# A helical minibinder against ribosomal protein uS5

An arginine on a loop marks one edge of the binding site on small ribosomal subunit protein uS5 from Mycoplasmatota. Elsewhere the site mixes lysines with hydrophobic patches on helices and strands. Every structure and outcome described here is a prediction, and none rests on a binding measurement.

Target sequence, possibly one domain of the protein: MSQIRLTFLKEKNKMKAIKKEFNKKAALLEEKVVKINRITKVVKGGARFRFSALVVVGDKKGQIGFATAKAKEIVEAIKKALEKAKKQLVRIPIVGTTIPHDTIGRFGASKFFLKPASKGTGIVAGGKAARTILELVGINDVLTKTFGSRTSINVIRAVMDGLQSLRTKEEVAKLRGINLAKKEQ

Starting binder: DDDDDGVSIEEQMIIVEELDKLTRKLRKKIDNGKASDSDRRIPILLFENKEDILEDIEERMRQ

Predicted structure:
């Protein structure tokens, strides 16, 4: 038990160091696998297996994307999903380390609530799928709550729906037809 | 509230075993100097996902 845990901790620390070096070199997009599922297809002669991968990519500066893909091998499923996610990047308005206003995202039976939080609060509540999206887009301080279905893909779609509804102060001013003069500072 | 995708612990362990197999295969590729930049990055993603799965299993077994 202790030897197995020590070995696991050493590998964890090694992988963290390698990831930091890759992020310094590549600079732009972080990638994470949220979920891998095994898919069984019943065919003549027995069962066949494929894998699906759900991935998220983001620059921690407001750009975020996600995708799923399927393949006979896990590595191929991951590579396909990452390529697809990079083609589906969107930009989310972020204020410092939080969001500009509260919002509710919906997809199917899933509903996901987000509310701005002060610096140092962290991501409160939310499952691993939601946390992954929020961290990779660059949101580190937010209050969340999940309602209804908690399937990883449905939660991610609900979170994305909520994030894409966010507007900045300047955008709201334009929509109201008001050209707000900034106070002198 | 539970983050429940309807996957059994047994199915989660099958995925963990596949991730371990792939990590070993990719390490051999890296050691032989035949790995692409993608092949070098993939083991990081596999290990992080394995860590998440194992944490979830531990949480489920504690309940």
């Amino acid at each position: 038990m202790s030897q197995i845990r020590l070995t696991f901790l050493k590998e964890k620390n090694k992988m963290k160091a390698i990831k930091k070096e890759f992020n310094k070199k590549a600079a732009l997009l972080e990638e994470k696998v949220v979920k891998i599922n095994r898919i069984t297809k019943v065919v003549k002669g027995g069962a066949r297996f494929r894998f699906s991968a759900l991935v998220v990519v983001g620059d921690k500066k407001g750009q975020i994307g996600f995708a799923t893909a399927k393949a006979k091998e896990i590595v191929e499923a991951i590579k396909k999903a990452l390529e697809k996610a990079k083609k589906q990047l969107v930009r989310i308005p972020i204020v410092g380390t939080t969001i500009p206003h509260d919002t509710i995202g919906r997809f199917g039976a899933s509903k996901f609530f987000l509310k701005p939080a002060s610096k140092g609060t962290g991501i409160v509540a939310g499952g691993k799928a939601a946390r992954t999206i929020l961290e990779l887009v660059g949101i580190n301080d937010v209050l969340t709550k999940t309602f209804g279905s908690r399937t990883s893909i449905n939660v991610i779609r609900a979170v994305m729906d909520g994030l894409q509804s966010l507007r900045t102060k300047e955008e709201v001013a334009k929509l109201r037809g008001i050209n707000l003069a900034k106070k002198e500072q | 509230d539970d983050d429940d995708d309807g996957v059994s612990i047994e199915e989660q362990m099958i995925i963990v075993e596949e991730l371990d197999k792939l990590t070993r295969k990719l390490r051999k590729k890296i050691d032989n100097g035949k790995a692409s930049d993608s092949d070098r990055r993939i083991p990081i993603l596999l290990f992080e996902n394995k860590e998440d799965i194992l944490e979830d299993i531990e949480e489920r077994m504690r309940q």

The binder has two helices and an aspartate-rich N-terminal tail. Its D1 pairs with that arginine, target R150, and its D5 with target K35. Helix 1 lies across target I36, R38, F51, I74 and V75, while helix 2 meets the target's N-terminal helix, the strand from E31 to V33, and V75, K79 and K128. Each round mutates the best design so far and is compared with it.

## The C-terminal stretch of helix 2

Round 1 introduces F47Y and L54M, and the design is predicted to bind better. Binder F47 rests against target F8, E11, K12 and M15, whereas Y47 only grazes K12 and M15. Binder position 54 gives up a faint contact with target F8, and binder E48, E51 and E55 also lose contacts. The gains appear in the tail, where D1 settles against target G126 and K145, and D3 against target G127. A better seated tail may outweigh the looser helix, but neither mutation can be credited alone. Both are carried forward.

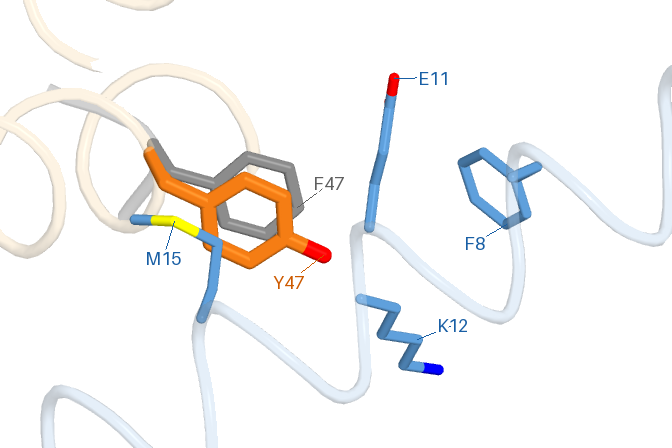
F47Y beside target F8, E11, K12 and M15, with the old side chain in gray, the new one in orange and target residues in blue. The close-ups each come from a single predicted structure, whose polar contacts are dashed; a bond that most other predictions lack is treated as absent in the text.

Round 2, with E58D and M61K, is favored by the calculation. Neither position has a lasting contact with the target before or after. Further back along the helix, binder Y47 now reaches target E11, and binder E48 again lies against target K19. Shortening an acid and replacing methionine with lysine could shift the helix indirectly, though the contacts do not show how. Both mutations are kept.

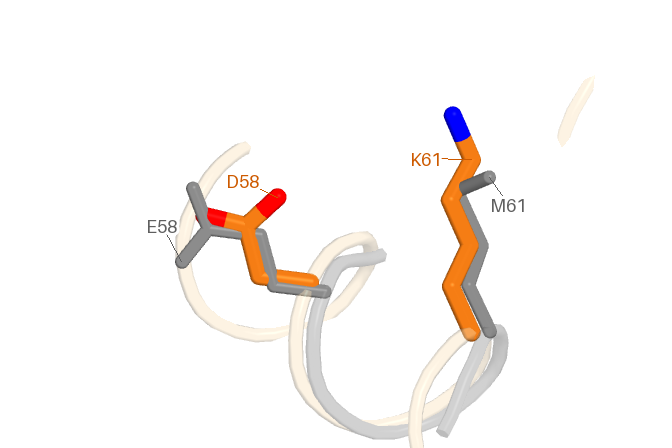
E58D and M61K, with no target residue near enough to be drawn.

## The N-terminal tail

Round 3 pairs D1P with R27L and leaves predicted binding about the same. Binder D1 nestles among target A125, G126, K145 and T146, forming a salt bridge to K145 and hydrogen bonds to the backbone of G127 and T146. Proline keeps none of this, and binder D3 leaves target G127 to A129 to pair with target K35. In helix 1, R27 only brushes target E11 and M15, while L27 lies against M15. Binder D31 also gains a salt bridge to target K14. These new contacts may offset the losses. The best design so far is unchanged.

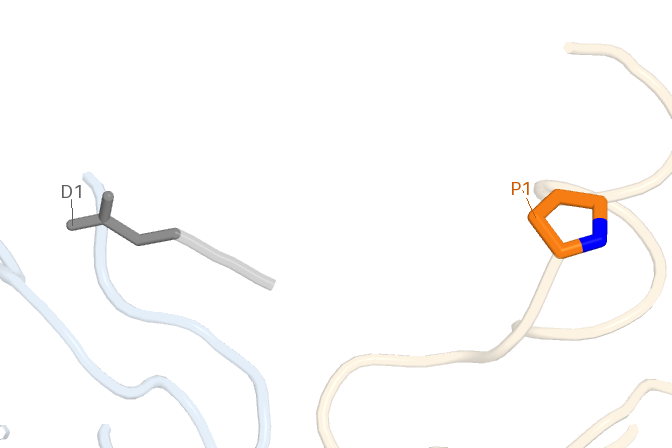
D1P, with the old binder laid onto the new pose and no target residue close enough to be drawn.

With D3T in round 4, the design is predicted to bind worse. Binder D3 sits against target G127 and hydrogen bonds to the backbone of K128 and A129, at the start of a target helix. A carboxylate suits such a place, since the first turn of a helix offers unpaired backbone NH groups. Neutral, branched T3 makes only a glancing contact with target R150, and binder D1 loses its links to target G126 and G127 and its salt bridge to K145. This single mutation suggests that aspartate helps seat the tail.

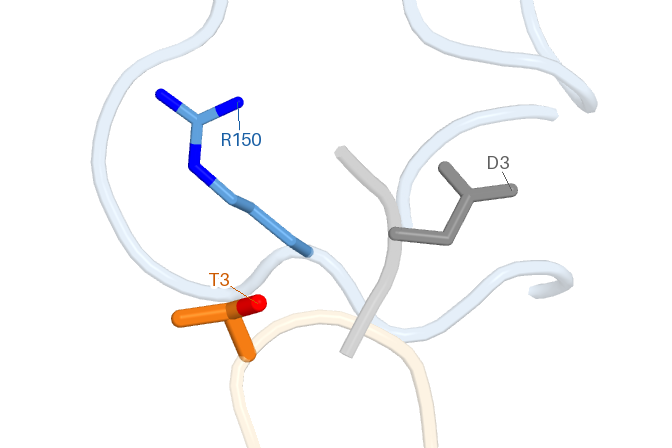
D3T and target R150, with the old binder laid onto the new pose.

Round 5 combines D1P and D2L, which the calculation neither favors nor disfavors. The D1 contacts disappear again, as does the backbone hydrogen bond from binder D2 to target R150, and neither replacement engages the target. As in round 3, binder D3 trades the start of the target helix for a salt bridge with K35. The first two aspartates thus seem dispensable when the rest of the tail can find another basic partner. Neither mutation is kept.

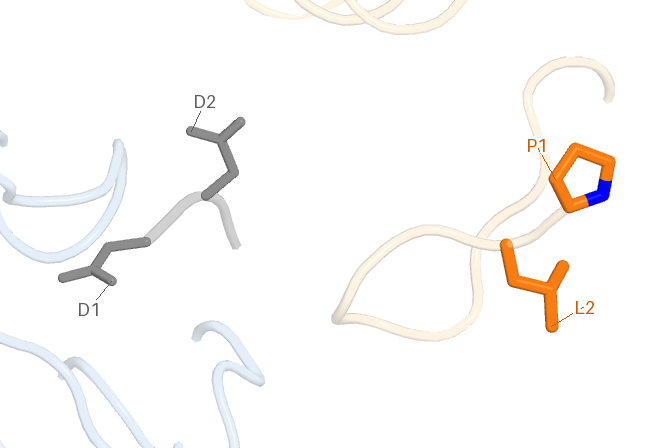
D1P and D2L, with the old binder superimposed on the new pose and no target residue within drawing distance.

## The two helices and the tail along the target's strands

Round 6 makes I44E and L45K, and the design is predicted to bind far worse. Binder I44 fits against target I18 and K19, while E44 has no stable partner. Binder L45 touches target E31 and V33. K45 exchanges V33 for L82 and adds a salt bridge to E31, but that does not rescue the design, and D1 slips from its site as well. Removing hydrophobic cover from target I18 is a plausible cost, although the two mutations are not tested separately.

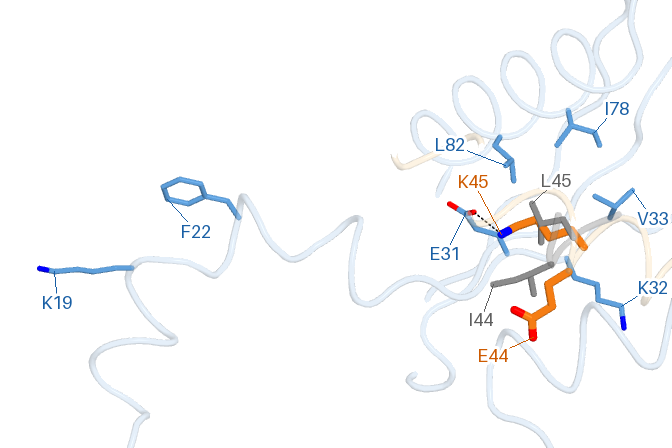
I44E and L45K among target K19, F22, E31, K32, V33, I78 and L82.

The calculation disfavors I15V with R41K in round 7. Binder I15 spans target I36 and F51, and the smaller valine reaches only I36, although binder E18 now meets F51. K41 preserves much of what arginine does: it touches target F22, pairs with E31 and remains near the like charge of K86. In the tail, D1 loses its hold on target G126 and G127 while D3 pairs with target K35. The shorter reach at position 15 may matter, but the lysine cannot be excluded as a cause.

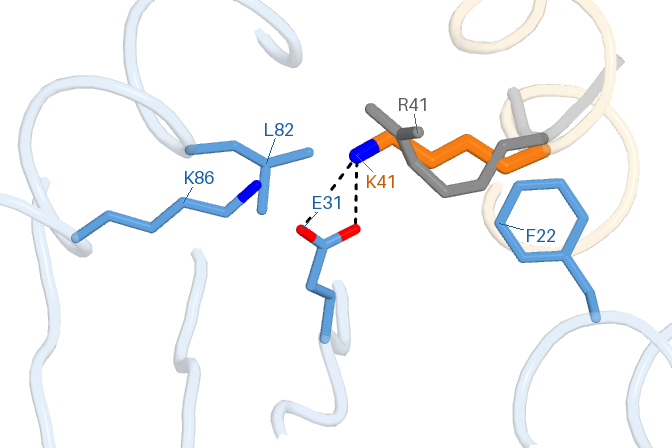
R41K with target F22, E31, L82 and K86.

Round 8 tries D3H and D5E, which are strongly disfavored by the calculation. Binder D5 forms a salt bridge with target K35 and hydrogen bonds to both the side chain and backbone of S152. E5 carries the same charge yet holds no contact, H3 abandons target G127 to A129, and D1 is dislodged too. Compared with rounds 3 and 5, this suggests that the inner tail matters more than its tip. An extra methylene may misplace the carboxylate at position 5, though its share of the loss is unknown.

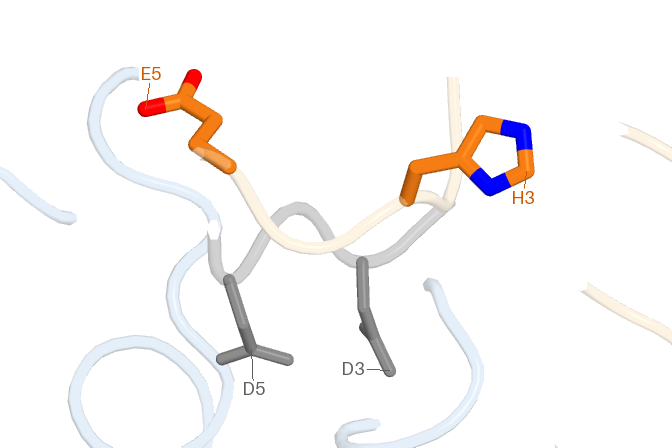
D3H and D5E, with the old binder laid onto the new pose and no target residue near enough to show.

In round 9, D1S and D4T give a design predicted to bind worse. S1 replaces the D1 network with a light touch on target R150. Binder D4 holds that arginine through a salt bridge and a hydrogen bond between backbones, whereas T4 makes a backbone hydrogen bond to target K35. Binder D3 also leaves its site, this time without gaining a salt bridge. Since other rounds replace D1 at no net cost, suspicion falls on D4T, but serine at position 1 is never tested alone.

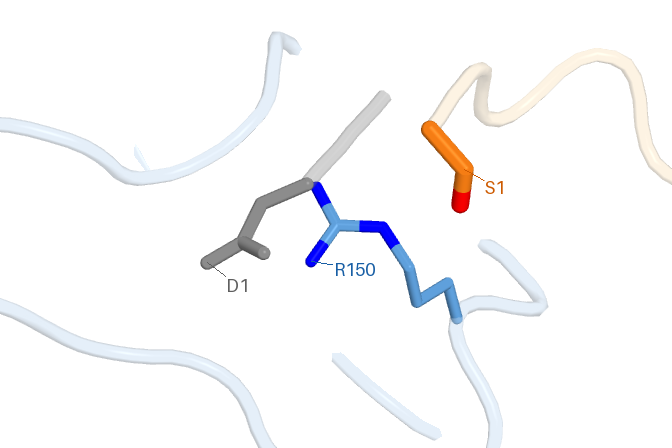
D1S and target R150, with the old binder superimposed on the new pose.

Round 10 brings binder mutations E11H and R41Q, and predicted binding is far worse. Binder E11 lies along target R38 and pairs with its charge, while binder R41 pairs with target E31 and leans on F22. H11 and Q41 barely reach R38 and E31, respectively, and D1 again loses contacts. Each helix gives up a salt bridge to the target's strands, which probably explains much of the drop, without showing which pair matters more.

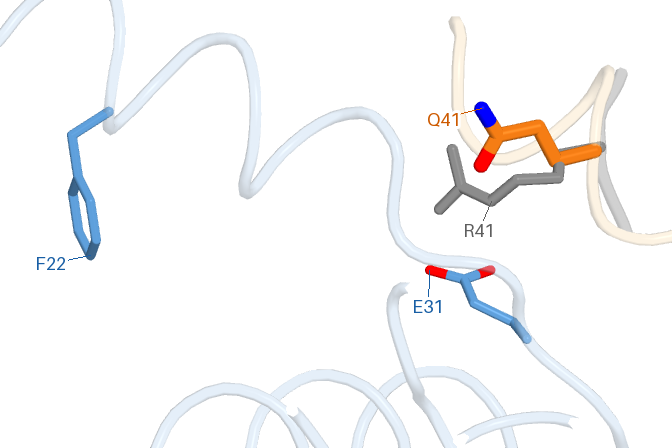
R41Q next to target F22 and E31.

## The patch around target V75

R27E and I42Q, in round 11, are disfavored by the calculation. Position 27 stays marginal, its light contacts moving from target E11 and M15 to K14 and M15. Binder I42 rests on target V75 and K79. Q42 touches V75 and I78 and hydrogen bonds to the V75 backbone, but loses K79, and D1 comes loose in the tail. A polar amide may be poorly repaid for sitting on this largely hydrophobic surface, though the charge reversal at position 27 could also contribute.

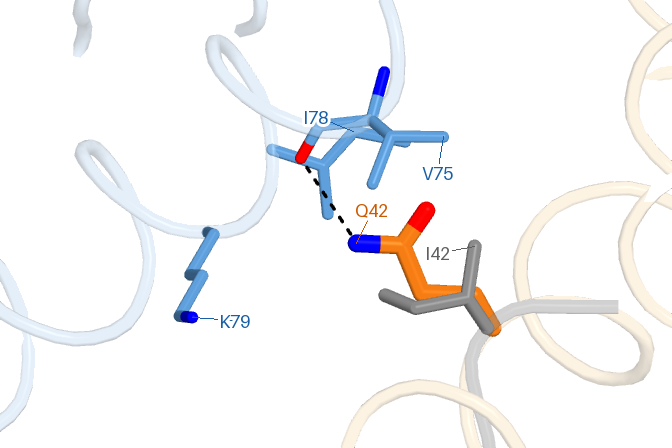
I42Q with target V75, I78 and K79.

Round 12 introduces E18Q and L22P, with no clear change in predicted binding. Binder E18 scarcely reaches target I74, whereas Q18 lies against F51, as binder I15 moves from F51 to R38. Binder L22 covers target I74 and V75, and P22 retains only a trace of the V75 contact. Proline usually strains a helix, so the contacts do not readily explain this tolerance. The pair is not carried forward.

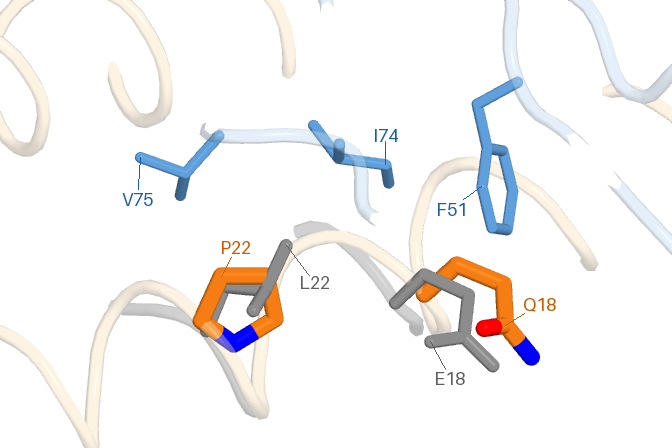
E18Q and L22P beside target F51, I74 and V75.

Round 13, with D3E and R40M, is predicted to bind far worse. E3 loses the hydrogen bonds that D3 makes to the backbone of target K128 and A129, and only skims R150 and T151. Binder D1 is displaced with it. At position 40, a light contact with target F22 becomes light contacts with I18 and F22. Together with D3T and D3H, this suggests that position 3 needs the short reach of aspartate as well as its charge. R40M may nevertheless account for part of the loss.

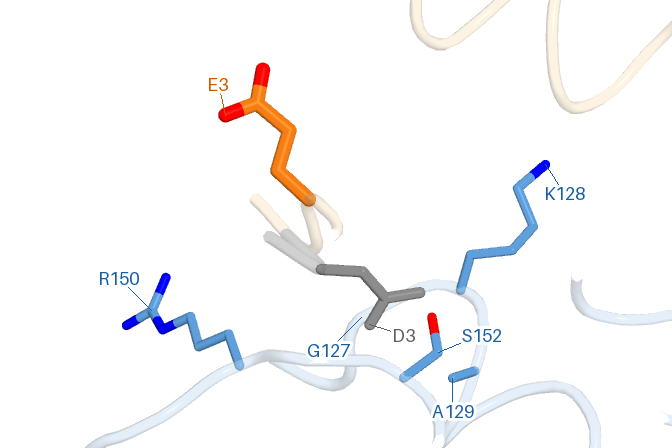
D3E with target G127, K128, A129, R150 and S152.

Round 14 makes I42M alone, and the calculation favors it. Methionine keeps the contacts of isoleucine with target V75 and K79 and adds I78. Binder L45 loses target V33 and binder Y47 loses target E11, but the balance is positive. A long, flexible, nonpolar side chain appears to fit this helix face better. Glutamine also reaches I78 in round 11, but it is polar and gives up K79. I42M joins the best design so far.

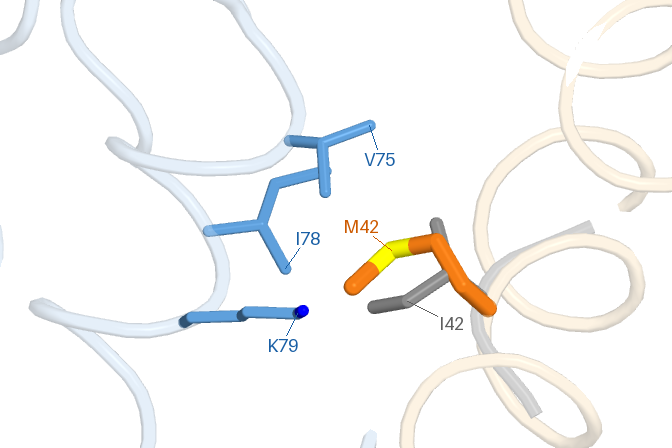
I42M with target V75, I78 and K79.

## Other hydrophobic positions on the helices

With I15M in round 15, the binder is predicted to bind worse. Its new methionine touches the same target residues as isoleucine, I36 and F51, while D1 loses contacts with target G126, G127 and K145. The local contacts do not explain the result. One possibility is that the more rigid isoleucine already fits, so methionine adds flexibility without reaching anything new, while the valine of round 7 is too short.

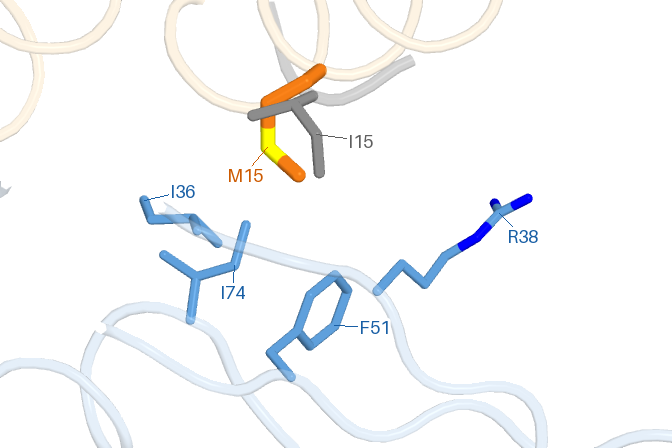
Binder I15M among target I36, R38, F51 and I74.

The calculation disfavors I53V in round 16. Neither side chain makes a persistent contact with the target, yet binder D1 again separates from target G126, G127 and K145. Removing a methyl group may disturb the binder's own packing. The same tail movement follows many unrelated mutations, so it may signal a delicate pose more than it explains any one outcome.

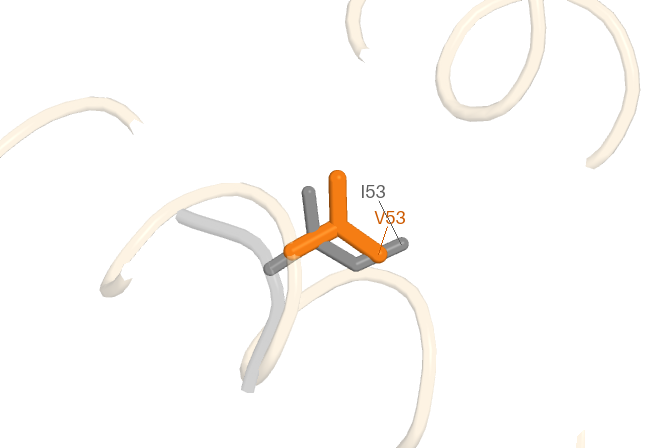
I53V, with no target residue close enough to be drawn.

Round 17 tests L26S, which is predicted to bind worse. Binder L26 lightly touches target V75, and serine loses even that. Binder R27 and L45 gain contacts with target M15 and K32, respectively, but binder K29 approaches the like charge of target K79, and D1 loses contacts. Leucine may support the arrangement of the helices in a way that small, polar serine cannot.

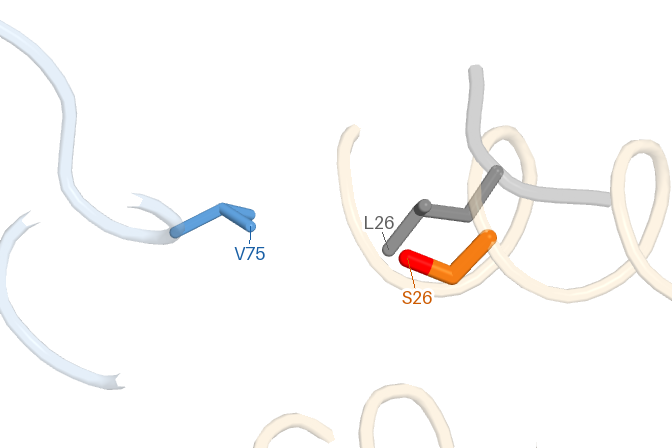
L26S near target V75.

## The whole interface

The best design overall comes from round 14 and carries F47Y, L54M, E58D, M61K and I42M. It is predicted to bind far better than the starting binder.

Final sequence: DDDDDGVSIEEQMIIVEELDKLTRKLRKKIDNGKASDSDRRMPILLYENKEDIMEDIDERKRQ

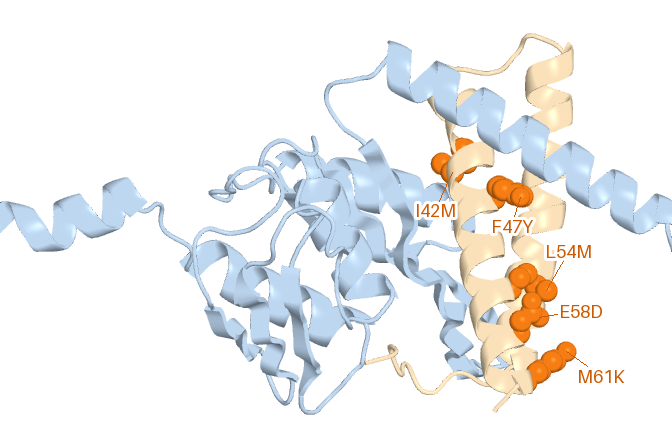
The final complex, with the target in pale blue, the binder in pale orange and side chains that differ from the start as orange spheres.

The predictions favor an acidic tail with short side chains: D3 at the backbone of target K128 and A129, D4 beside R150, and D5 at K35 and S152. The evidence is most direct for D3. Binder D1 is richly connected, yet some variants replace it without a predicted penalty.

On the helices, they favor nonpolar side chains matched to each patch: methionine at 42 for target V75, I78 and K79, isoleucine at 15 for I36 and F51, and probably isoleucine at 44 for I18 and K19. Paired mutations also support keeping binder E11 opposite target R38 and binder R41 opposite target E31. The calculation argues against neutralizing those charges together, putting charges at 44 and 45, swapping the inner tail aspartates for glutamate, or shrinking binder L26 and I53, even though these two hardly meet the target.